Engineer: The target is a glycoside hydrolase from Niabella, possibly just one domain of it. Where does the nanobody sit?

Analyst: On several strands and their neighbouring loops, a surface mixing hydrophobic and polar side chains. All structures and outcomes here come from computation, not experiment.

Engineer: The target sequence is: MTGANGIATQGKIFLVASGNYNDRSSSDSAFVYSHDQGKTWRLPVTMPAGYRSAVCFTGKNKAVTCGIAGIDISKDGGVNWKKISEEGFNTCAYNKADNSVYFVGNNGRVGKLLLR

The starting binder is: QVQLVETGGGLVQAGGSLRLSCVASGGTGRIIPMGWFRQAPGKERDFVAGIFTASGAAYYQDSVKGRFTISRDNAKNTVYLQMNSLKPEDTAVYYCKALLLKIGPRPGLEEVWGRGTLVTVSS

Predicted starting complex, target first:
Amino acid sequence: MTGANGIATQGKIFLVASGNYNDRSSSDSAFVYSHDQGKTWRLPVTMPAGYRSAVCFTGKNKAVTCGIAGIDISKDGGVNWKKISEEGFNTCAYNKADNSVYFVGNNGRVGKLLLR
Amino acid sequence: QVQLVETGGGLVQAGGSLRLSCVASGGTGRIIPMGWFRQAPGKERDFVAGIFTASGAAYYQDSVKGRFTISRDNAKNTVYLQMNSLKPEDTAVYYCKALLLKIGPRPGLEEVWGRGTLVTVSS
């Protein structure tokens, strides 16, 4: 199975998590971004490290992606990703009120990442 | 290996409607968005509309918003462009495009284009 797992947009920036669902534990990942509202697309220079199923913006050009194989962040609109956790979740959402990303995983597990 | 075939072009009077179809065949499970571009005589190929085939989320060039609708039928591996309120400036060859993502240790992007279908809008 292939295709888009999660999509987020912020102005002209489109981010798409597209990891291989059938190999969700793999360190391989696939992610694409657009900086021109979907007219052209590129691969990140530094990819998220593994299967990812959700992505959300956390600030201007800043985003978090998560999946059962871990969590990555980007500070440059999806061009470069850095792995910050091995902890697995299925979806995420940014809460501006406390500047945090909330995660939900299997069996209702909840995680929280406080951003600076 | 992925092939795109457009149909539905033709001649229509201004104010009329056409529906374009793009049927994808081959390893289509790797397609992320599909979309439409158009090329008017003597001009560069321009973006028209795109759709993420998994979610159905669509995005449009400003000049066609409200007049054109892109949609998909994943069971038929088909993307549609409903074009309403057509104007002579919509006259162009319309091309279907698919963005393919190669997943694995060496990810890659490939653009696949159809051969195009001509739309002529007479005044």
């Amino acid at each position: 199975m292939t295709g888009a797992n999660g999509i987020a947009t912020q102005g002209k920036i489109f981010l798409v998590a597209s990891g291989n669902y059938n190999d969700r534990s793999s360190s391989d990942s696939a992610f694409v971004y657009s900086h021109d509202q979907g007219k052209t697309w590129r691969l990140p220079v530094t990819m998220p490290a593994g299967y990812r199923s959700a992505v959300c913006f956390t600030g201007k050009n800043k985003a978090v992606t998560c999946g059962i194989a871990g969590i990555d962040i980007s500070k440059d609109g999806g061009v470069n990703w850095k792995k910050i956790s091995e902890e697995g979740f299925n979806t995420c959402a940014y809460n501006k009120a406390d500047n945090s990303v909330y995660f939900v995983g299997n069996n209702g597990r909840v995680g929280k990442l406080l951003l600076r | 290996q992925v092939q795109l075939v457009e149909t539905g072009g033709g001649l229509v009077q201004a104010g009329g409607s056409l529906r374009l179809s793009c049927v994808a065949s081959g390893g289509t499970g790797r397609i992320i968005p599909m979309g439409w571009f158009r090329q008017a005589p003597g001009k560069e190929r321009d973006f028209v509309a795109g759709i993420f085939t998994a979610s159905g989320a669509a995005y449009y060039q400003d000049s066609v918003k409200g007049r054109f609708t892109i949609s998909r039928d994943n069971a038929k591996n088909t993307v549609y462009l409903q074009m309403n309120s057509l104007k002579p400036e919509d006259t162009a060859v319309y091309y279907c495009k698919a963005l393919l993502l190669k997943i694995g240790p060496r990810p890659g992007l490939e653009e696949v284009w159809g051969r195009g279908t001509l739309v002529t809008v007479s005044s």

Numbering is sequential along each chain, with no antibody scheme. What touches what?

Analyst: The binder's Pro33, Phe52, Leu99 and Leu109 surround target Trp41. Its Tyr59 meets target Phe14, framework Phe47 meets target Lys39, and CDR3 reaches target Asp28, Ala30 and Leu43.

Engineer: Each trial alters the binder and is compared with the parent, the best design so far. What happens to binding with L101F, G104D and P107W?

Analyst: It is predicted to weaken. In CDR3, Phe101 adds target Leu43, Trp107 leaves that residue for target Asp28, Ser29 and Ala30, and Asp104 finds no steady partner. The pose shifts, perhaps to accommodate the larger rings.

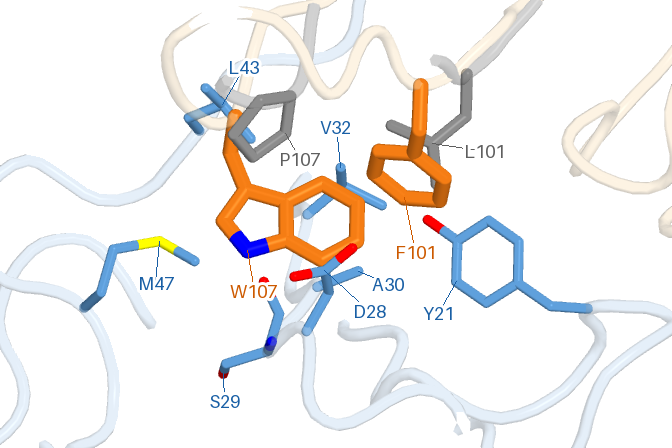
P107W and L101F near target Asp28, Ala30 and Leu43, with old side chains gray, new ones orange and target residues blue. Only one of the repeated predictions is pictured each time, with dashes for its possible hydrogen bonds; a bond that most other predictions lack is treated as absent in the text.

Engineer: Does a variant with I32T, P33E and G108D retain, exceed or fall short of the parent's binding?

Analyst: It falls far short in the prediction, with no reliable placement on the target. In CDR1, Ile32 grazes target Val16 and Pro33 rests on target Trp41; CDR3's Gly108 skims target Leu43. Polar and charged replacements probably suit these hydrophobic neighbours poorly.

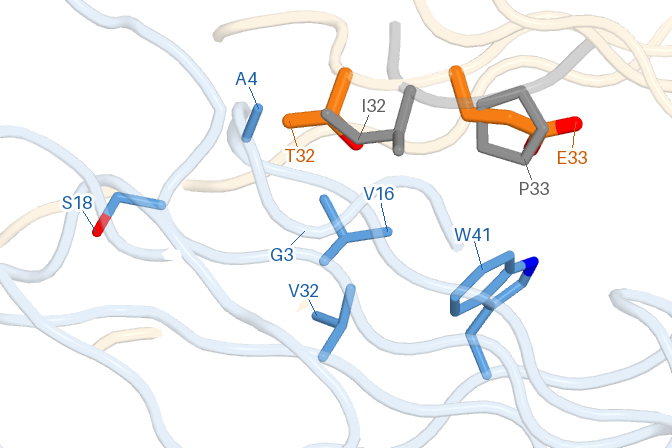
I32T and P33E near target Val16, Val32 and Trp41.

Engineer: Do L101G and L109Q disrupt association?

Analyst: Yes, severely, as modelled, and no dependable pose emerges. The parent's Leu101 covers target Ala30, while Leu109 touches target Val32, Trp41, Arg42 and Leu43. Removing both leucines plausibly strips CDR3 of its hydrophobic grip.

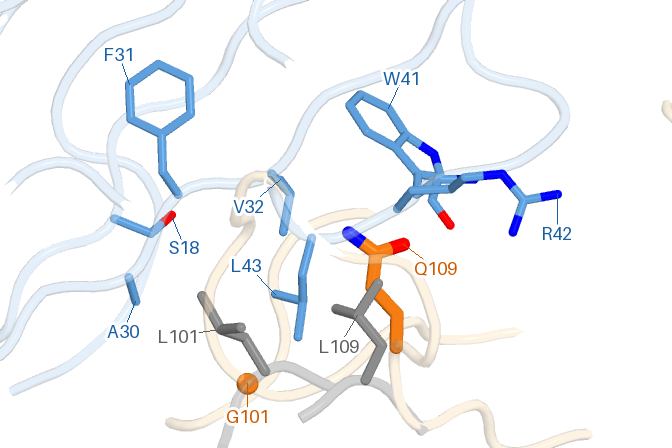
L109Q and L101G laid onto the earlier pose, near target Ala30, Trp41 and Leu43.

Engineer: If the parent acquires P107S, G108A and L109F, which way does binding move?

Analyst: Downward, by prediction. Ser107 trades packing on target Leu43 for a hydrogen bond to the target's Ser29 backbone. Phe109 loses target Val32, and Ala108 remains peripheral. The new bond may not repay the lost packing.

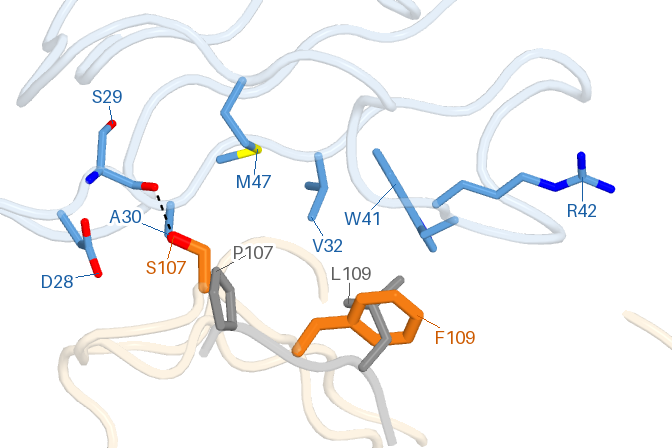
L109F and P107S near target Ser29, Val32 and Trp41.

Engineer: What happens with K102H and G108Y?

Analyst: Predicted binding improves, and this becomes the parent. Position 102 has no stable contact either way, and Tyr108, like the glycine, only brushes target Leu43. Elsewhere, binder Arg30 gains a hydrogen bond to the target's Gly19 backbone, while Leu109 loses target Val32. The substitutions' own contacts don't explain the gain.

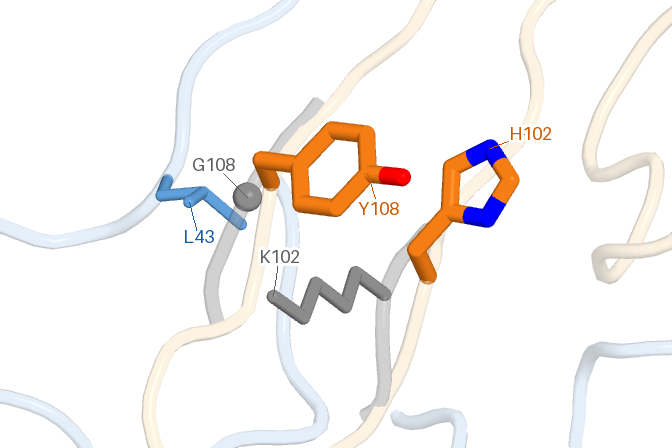
G108Y and K102H with target Leu43.

Engineer: How does a variant with Y59R, G104H and Y108F compare?

Analyst: It falls short of the parent's predicted binding. CDR2's Tyr59 lies against target Phe14, Gln37 and Gly38; arginine keeps only the Phe14 packing and bonds to the Gln37 backbone. His104 hydrogen-bonds to target Asp28, and Phe108 stays marginal. Losing the tyrosine's broad face may outweigh those bonds.

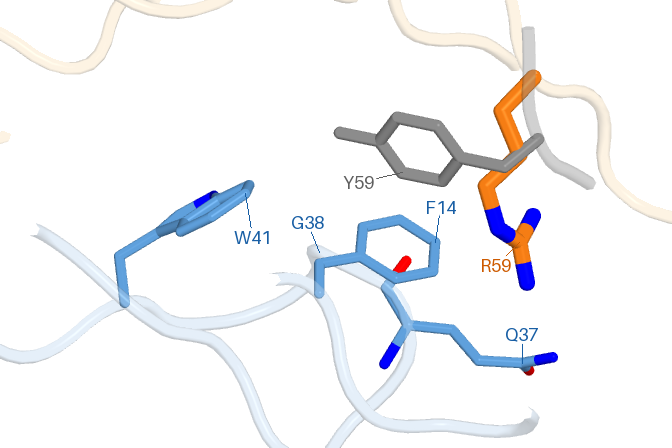
Y59R near target Phe14, Gln37 and Gly38.

Engineer: Do I32V, Y108F and L109W disrupt association?

Analyst: Yes, the predicted loss is large. Val32 of the binder settles on target Val16, but Phe108 loses its light contact, and Trp109 gives up target Trp41 and Arg42 while reaching target Val32. Tryptophan may be too bulky to sit where leucine does.

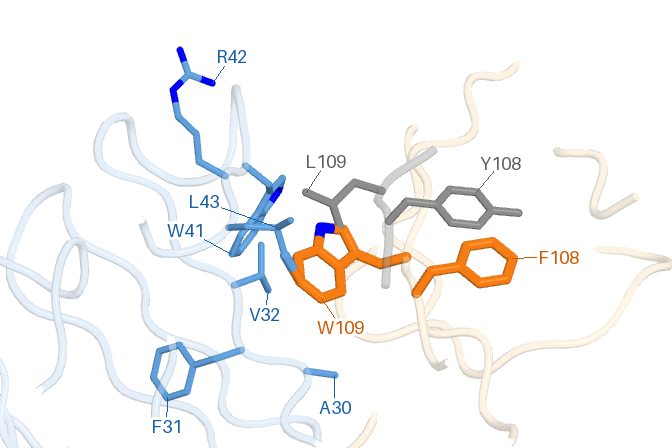
L109W and Y108F near target Val32, Trp41 and Leu43.

Engineer: Suppose the parent acquires R30H and L99E. Which way does binding go?

Analyst: Probably nowhere; the prediction stays flat and the parent stands. CDR1's His30 loses the bond to target Gly19 and just grazes target Ser18, suggesting that bond is dispensable. CDR3's Glu99 still lies on target Trp41, perhaps through its methylene groups.

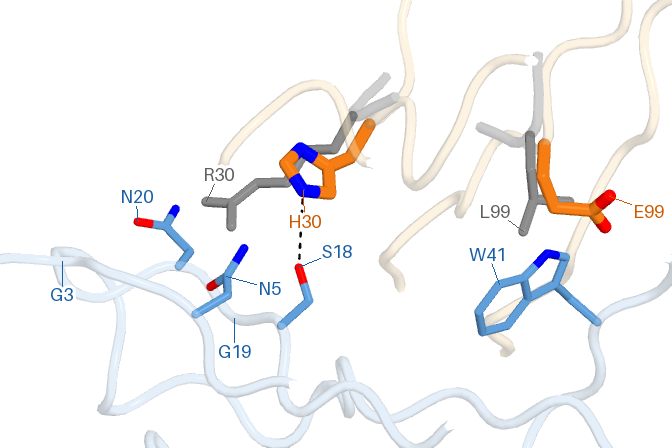
R30H and L99E near target Ser18, Gly19 and Trp41.

Engineer: What happens with I103F and L109E?

Analyst: Binding is expected to weaken. Phe103 turns light CDR3 contacts into packing on target Gly19, Asn20 and Ala30. Glu109, however, keeps target Leu43 and loses Trp41 and Arg42. A carboxylate is probably a poor replacement for leucine there.

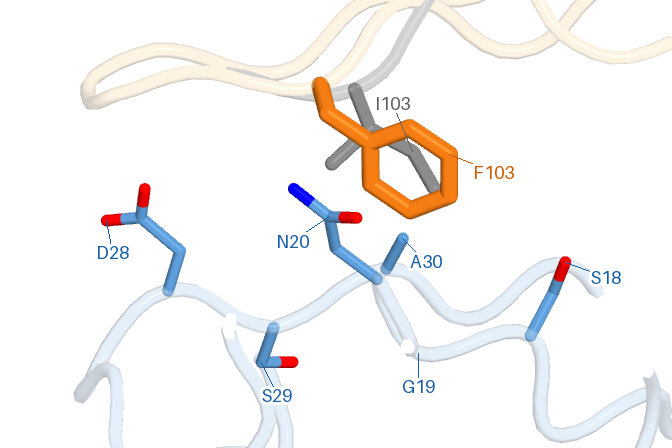
I103F near target Gly19, Asn20 and Ala30.

Engineer: Does a variant with A54L and L99P retain, exceed or fall short of the parent's binding?

Analyst: It falls short, as computed. CDR2's Leu54 loses alanine's faint touch on target Thr2, while Pro99 still meets target Trp41. The contacts explain little, though proline could constrain the base of CDR3.

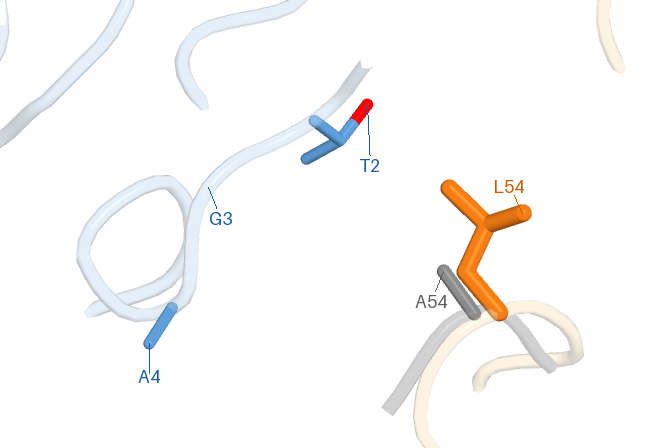
A54L near target Thr2, Gly3 and Ala4.

Engineer: Do A54I, Y59I and L99V disrupt association?

Analyst: Yes, in the model. Ile54 reaches target Ser18 and Val99 keeps target Trp41, but Ile59 abandons the tyrosine's partners for target Thr9. The pose shifts, with binder Glu44 forming a salt bridge to target Lys39 as Phe47 loses it. Tyr59 may help hold the original orientation.

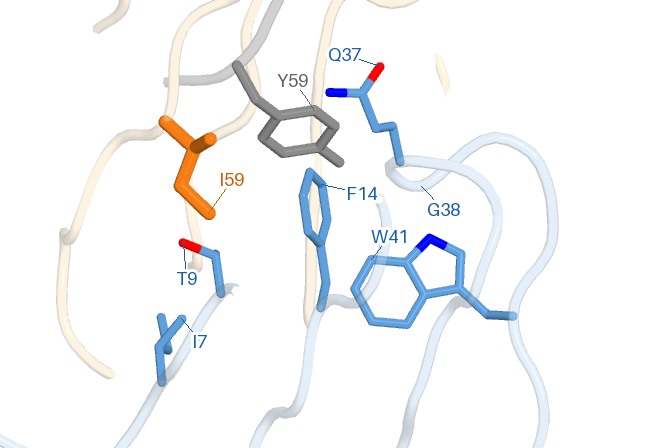
Y59I near target Thr9, Phe14 and Gly38.

Engineer: With R30Y, Y59M and G104S, which way would binding move?

Analyst: Sharply downward, the prediction says. Tyr30 swaps the bond to target Gly19 for packing on target Asn20, and Ser104 has no lasting contact. Met59 holds only target Phe14, so a flexible hydrophobic chain seems unable to cover what the ring does.

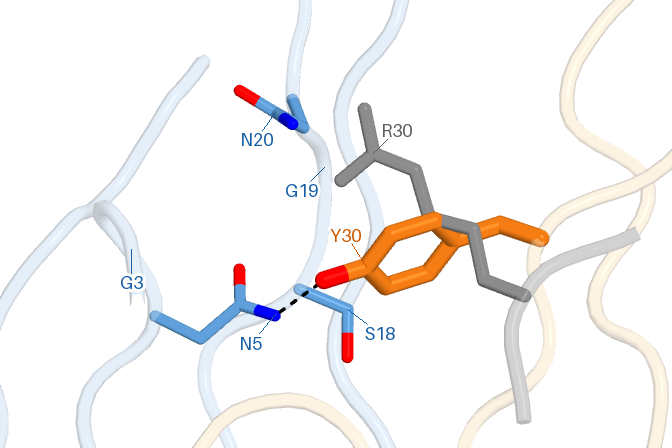
R30Y near target Ser18, Gly19 and Asn20.

Engineer: What happens with P33L and Y59E?

Analyst: Predicted binding gets much weaker. Leu33 still touches target Trp41, but Glu59 moves to target Ile7 and Thr9, hydrogen-bonding to the latter. The pose shifts and binder Phe47 again leaves target Lys39, consistent with Tyr59 helping to set the orientation.

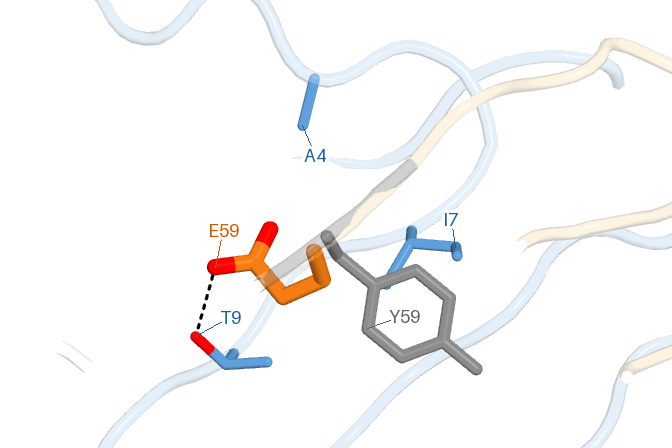
Y59E near target Ile7 and Thr9, with the old binder laid onto the new pose.

Engineer: How does a variant with T28S, I103V and P105D compare?

Analyst: It roughly retains the predicted binding, so the parent stays. CDR1 position 28 remains out of contact. Val103 rests on target Asp28 and Ser29, Asp105 skims target Ser27, and binder Gly104 gains a backbone bond to that serine. This polar edge appears to accept several arrangements.

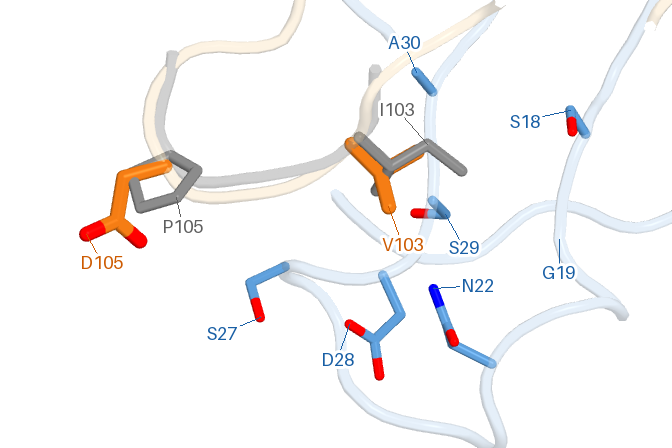
I103V and P105D near target Ser27, Asp28 and Ser29.

Engineer: Do A57I, I103T and G104R disrupt association?

Analyst: No, association is predicted to improve, and this is the new parent. Where glycine only brushed target Asp28, Arg104 forms a salt bridge with target Asp23. Thr103 settles against target Asp28, and CDR2's previously unengaged position 57 now grazes target Ile7. Binder Phe52 also gains target Phe14, and Leu109 regains target Val32. Charge pairing with this acidic loop is a plausible cause, but no substitution is tested alone.

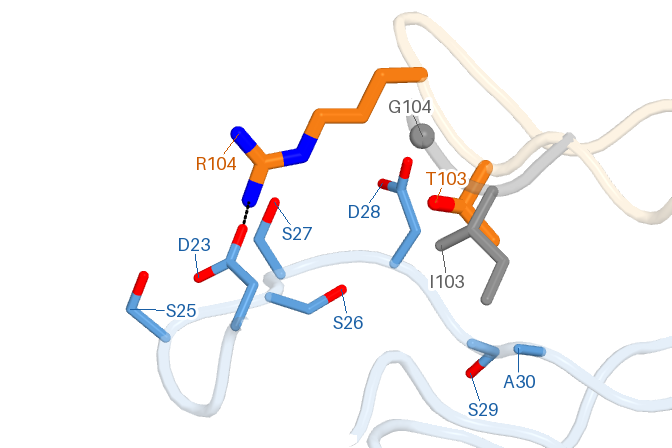
I103T and G104R near target Asp23 and Asp28.

Engineer: If this parent acquires Y59A and P107Q, where does binding go?

Analyst: Far downward, by prediction. Ala59 keeps target Phe14 but loses Gln37 and Gly38. Gln107 exchanges proline's packing on target Leu43 and Met47 for a bond to the target's Ser29 backbone. As with serine there, a polar bond seems a poor trade.

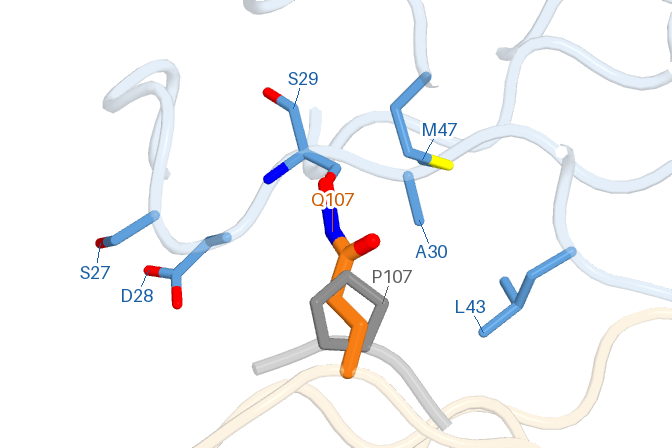
P107Q near target Ser29, Leu43 and Met47.

Engineer: What happens with S55G and L101P?

Analyst: Modelled binding weakens. CDR2's Gly55 loses a light touch on target Ile7. Pro101 keeps target Ala30, but the pose shifts and binder Pro107 leaves target Leu43 and Met47. Leu101 may help position the rest of CDR3.

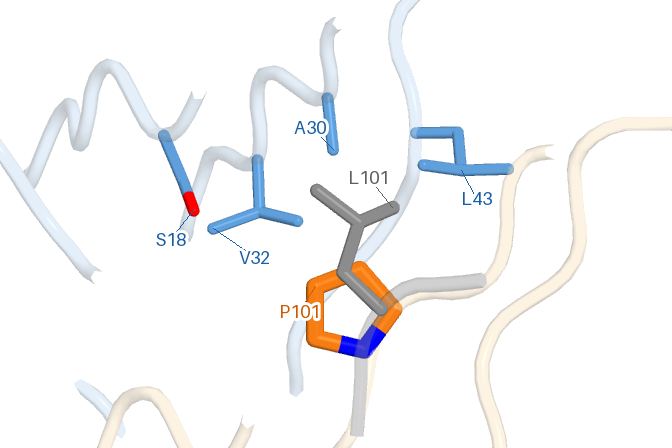
L101P near target Ala30, Val32 and Leu43.

Engineer: Does a variant with S55L and P105R retain, exceed or fall short of the parent's binding?

Analyst: It about matches it in the prediction and is not carried forward. Leu55 packs against target Gly6 and Ile7, while position 105 stays unengaged. Binder Ile32 loses target Val16 and Tyr59 loses target Gln37, possibly cancelling the gain.

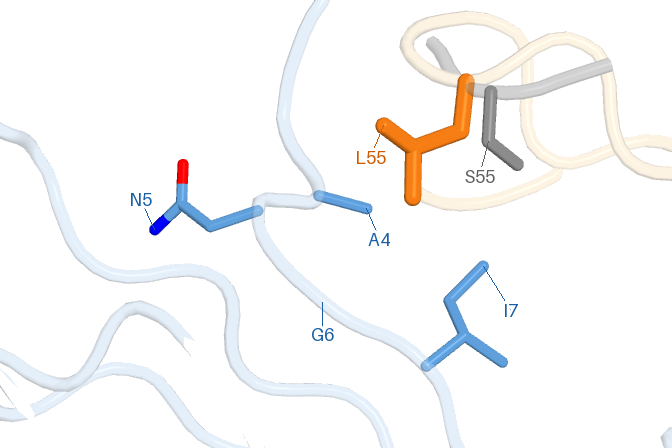
S55L near target Gly6 and Ile7.

Engineer: Do P33K and L99Y disrupt association?

Analyst: Yes, heavily, as predicted, leaving no trustworthy pose. Both original residues rest on target Trp41, and a long charged chain plus a large ring may crowd it.

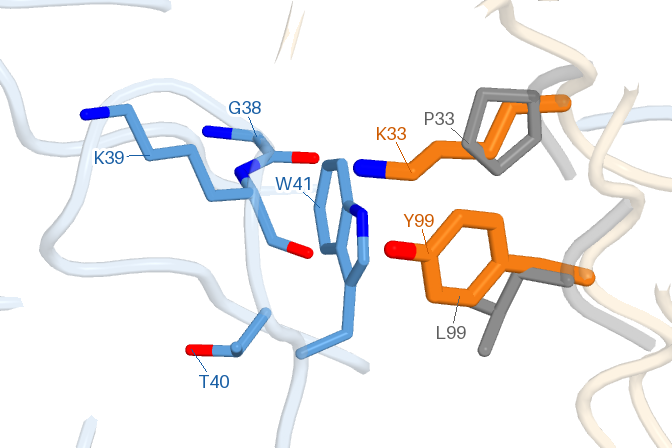
P33K and L99Y laid onto the earlier pose, near target Lys39 and Trp41.

Engineer: Which design is best overall?

Analyst: The one carrying K102H, G108Y, A57I, I103T and G104R. It is predicted to bind better than the start, with moderate confidence in its interface.

Its sequence is: QVQLVETGGGLVQAGGSLRLSCVASGGTGRIIPMGWFRQAPGKERDFVAGIFTASGIAYYQDSVKGRFTISRDNAKNTVYLQMNSLKPEDTAVYYCKALLLHTRPRPYLEEVWGRGTLVTVSS

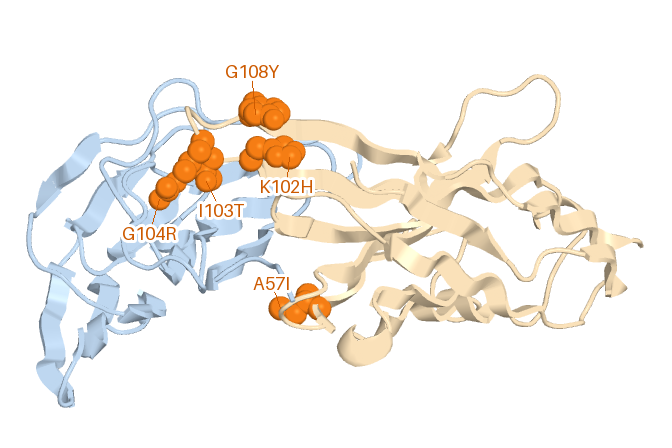
The final complex, target pale blue and binder pale orange, with side chains that differ from the start as orange spheres.

Engineer: So what does this target want from a binder?

Analyst: The predictions favor a close hydrophobic fit around target Trp41, made by binder Pro33, Phe52, Leu99 and Leu109, with position 99 tolerating glutamate in one variant. They favor tyrosine at 59 across target Phe14, Gln37 and Gly38, leucine at 101 over target Ala30, and proline at 107 on target Leu43 and Met47. Phe47 and Phe52 are never varied, so their importance rests on contacts alone.

Toward the target's acidic loop, the favored combination is a small polar residue at binder position 103 and arginine at 104, facing target Asp28 and Asp23. His102, Tyr108 and Ile57 accompany predicted gains despite little direct contact.

Avoid replacing binder Pro33, Tyr59, Leu101, Pro107 or Leu109. Every variant doing so is predicted to bind more weakly, although each carries other substitutions too. In particular, the predictions disfavor extra bulk or charge at 33 and 109, and trading established packing for an isolated hydrogen bond.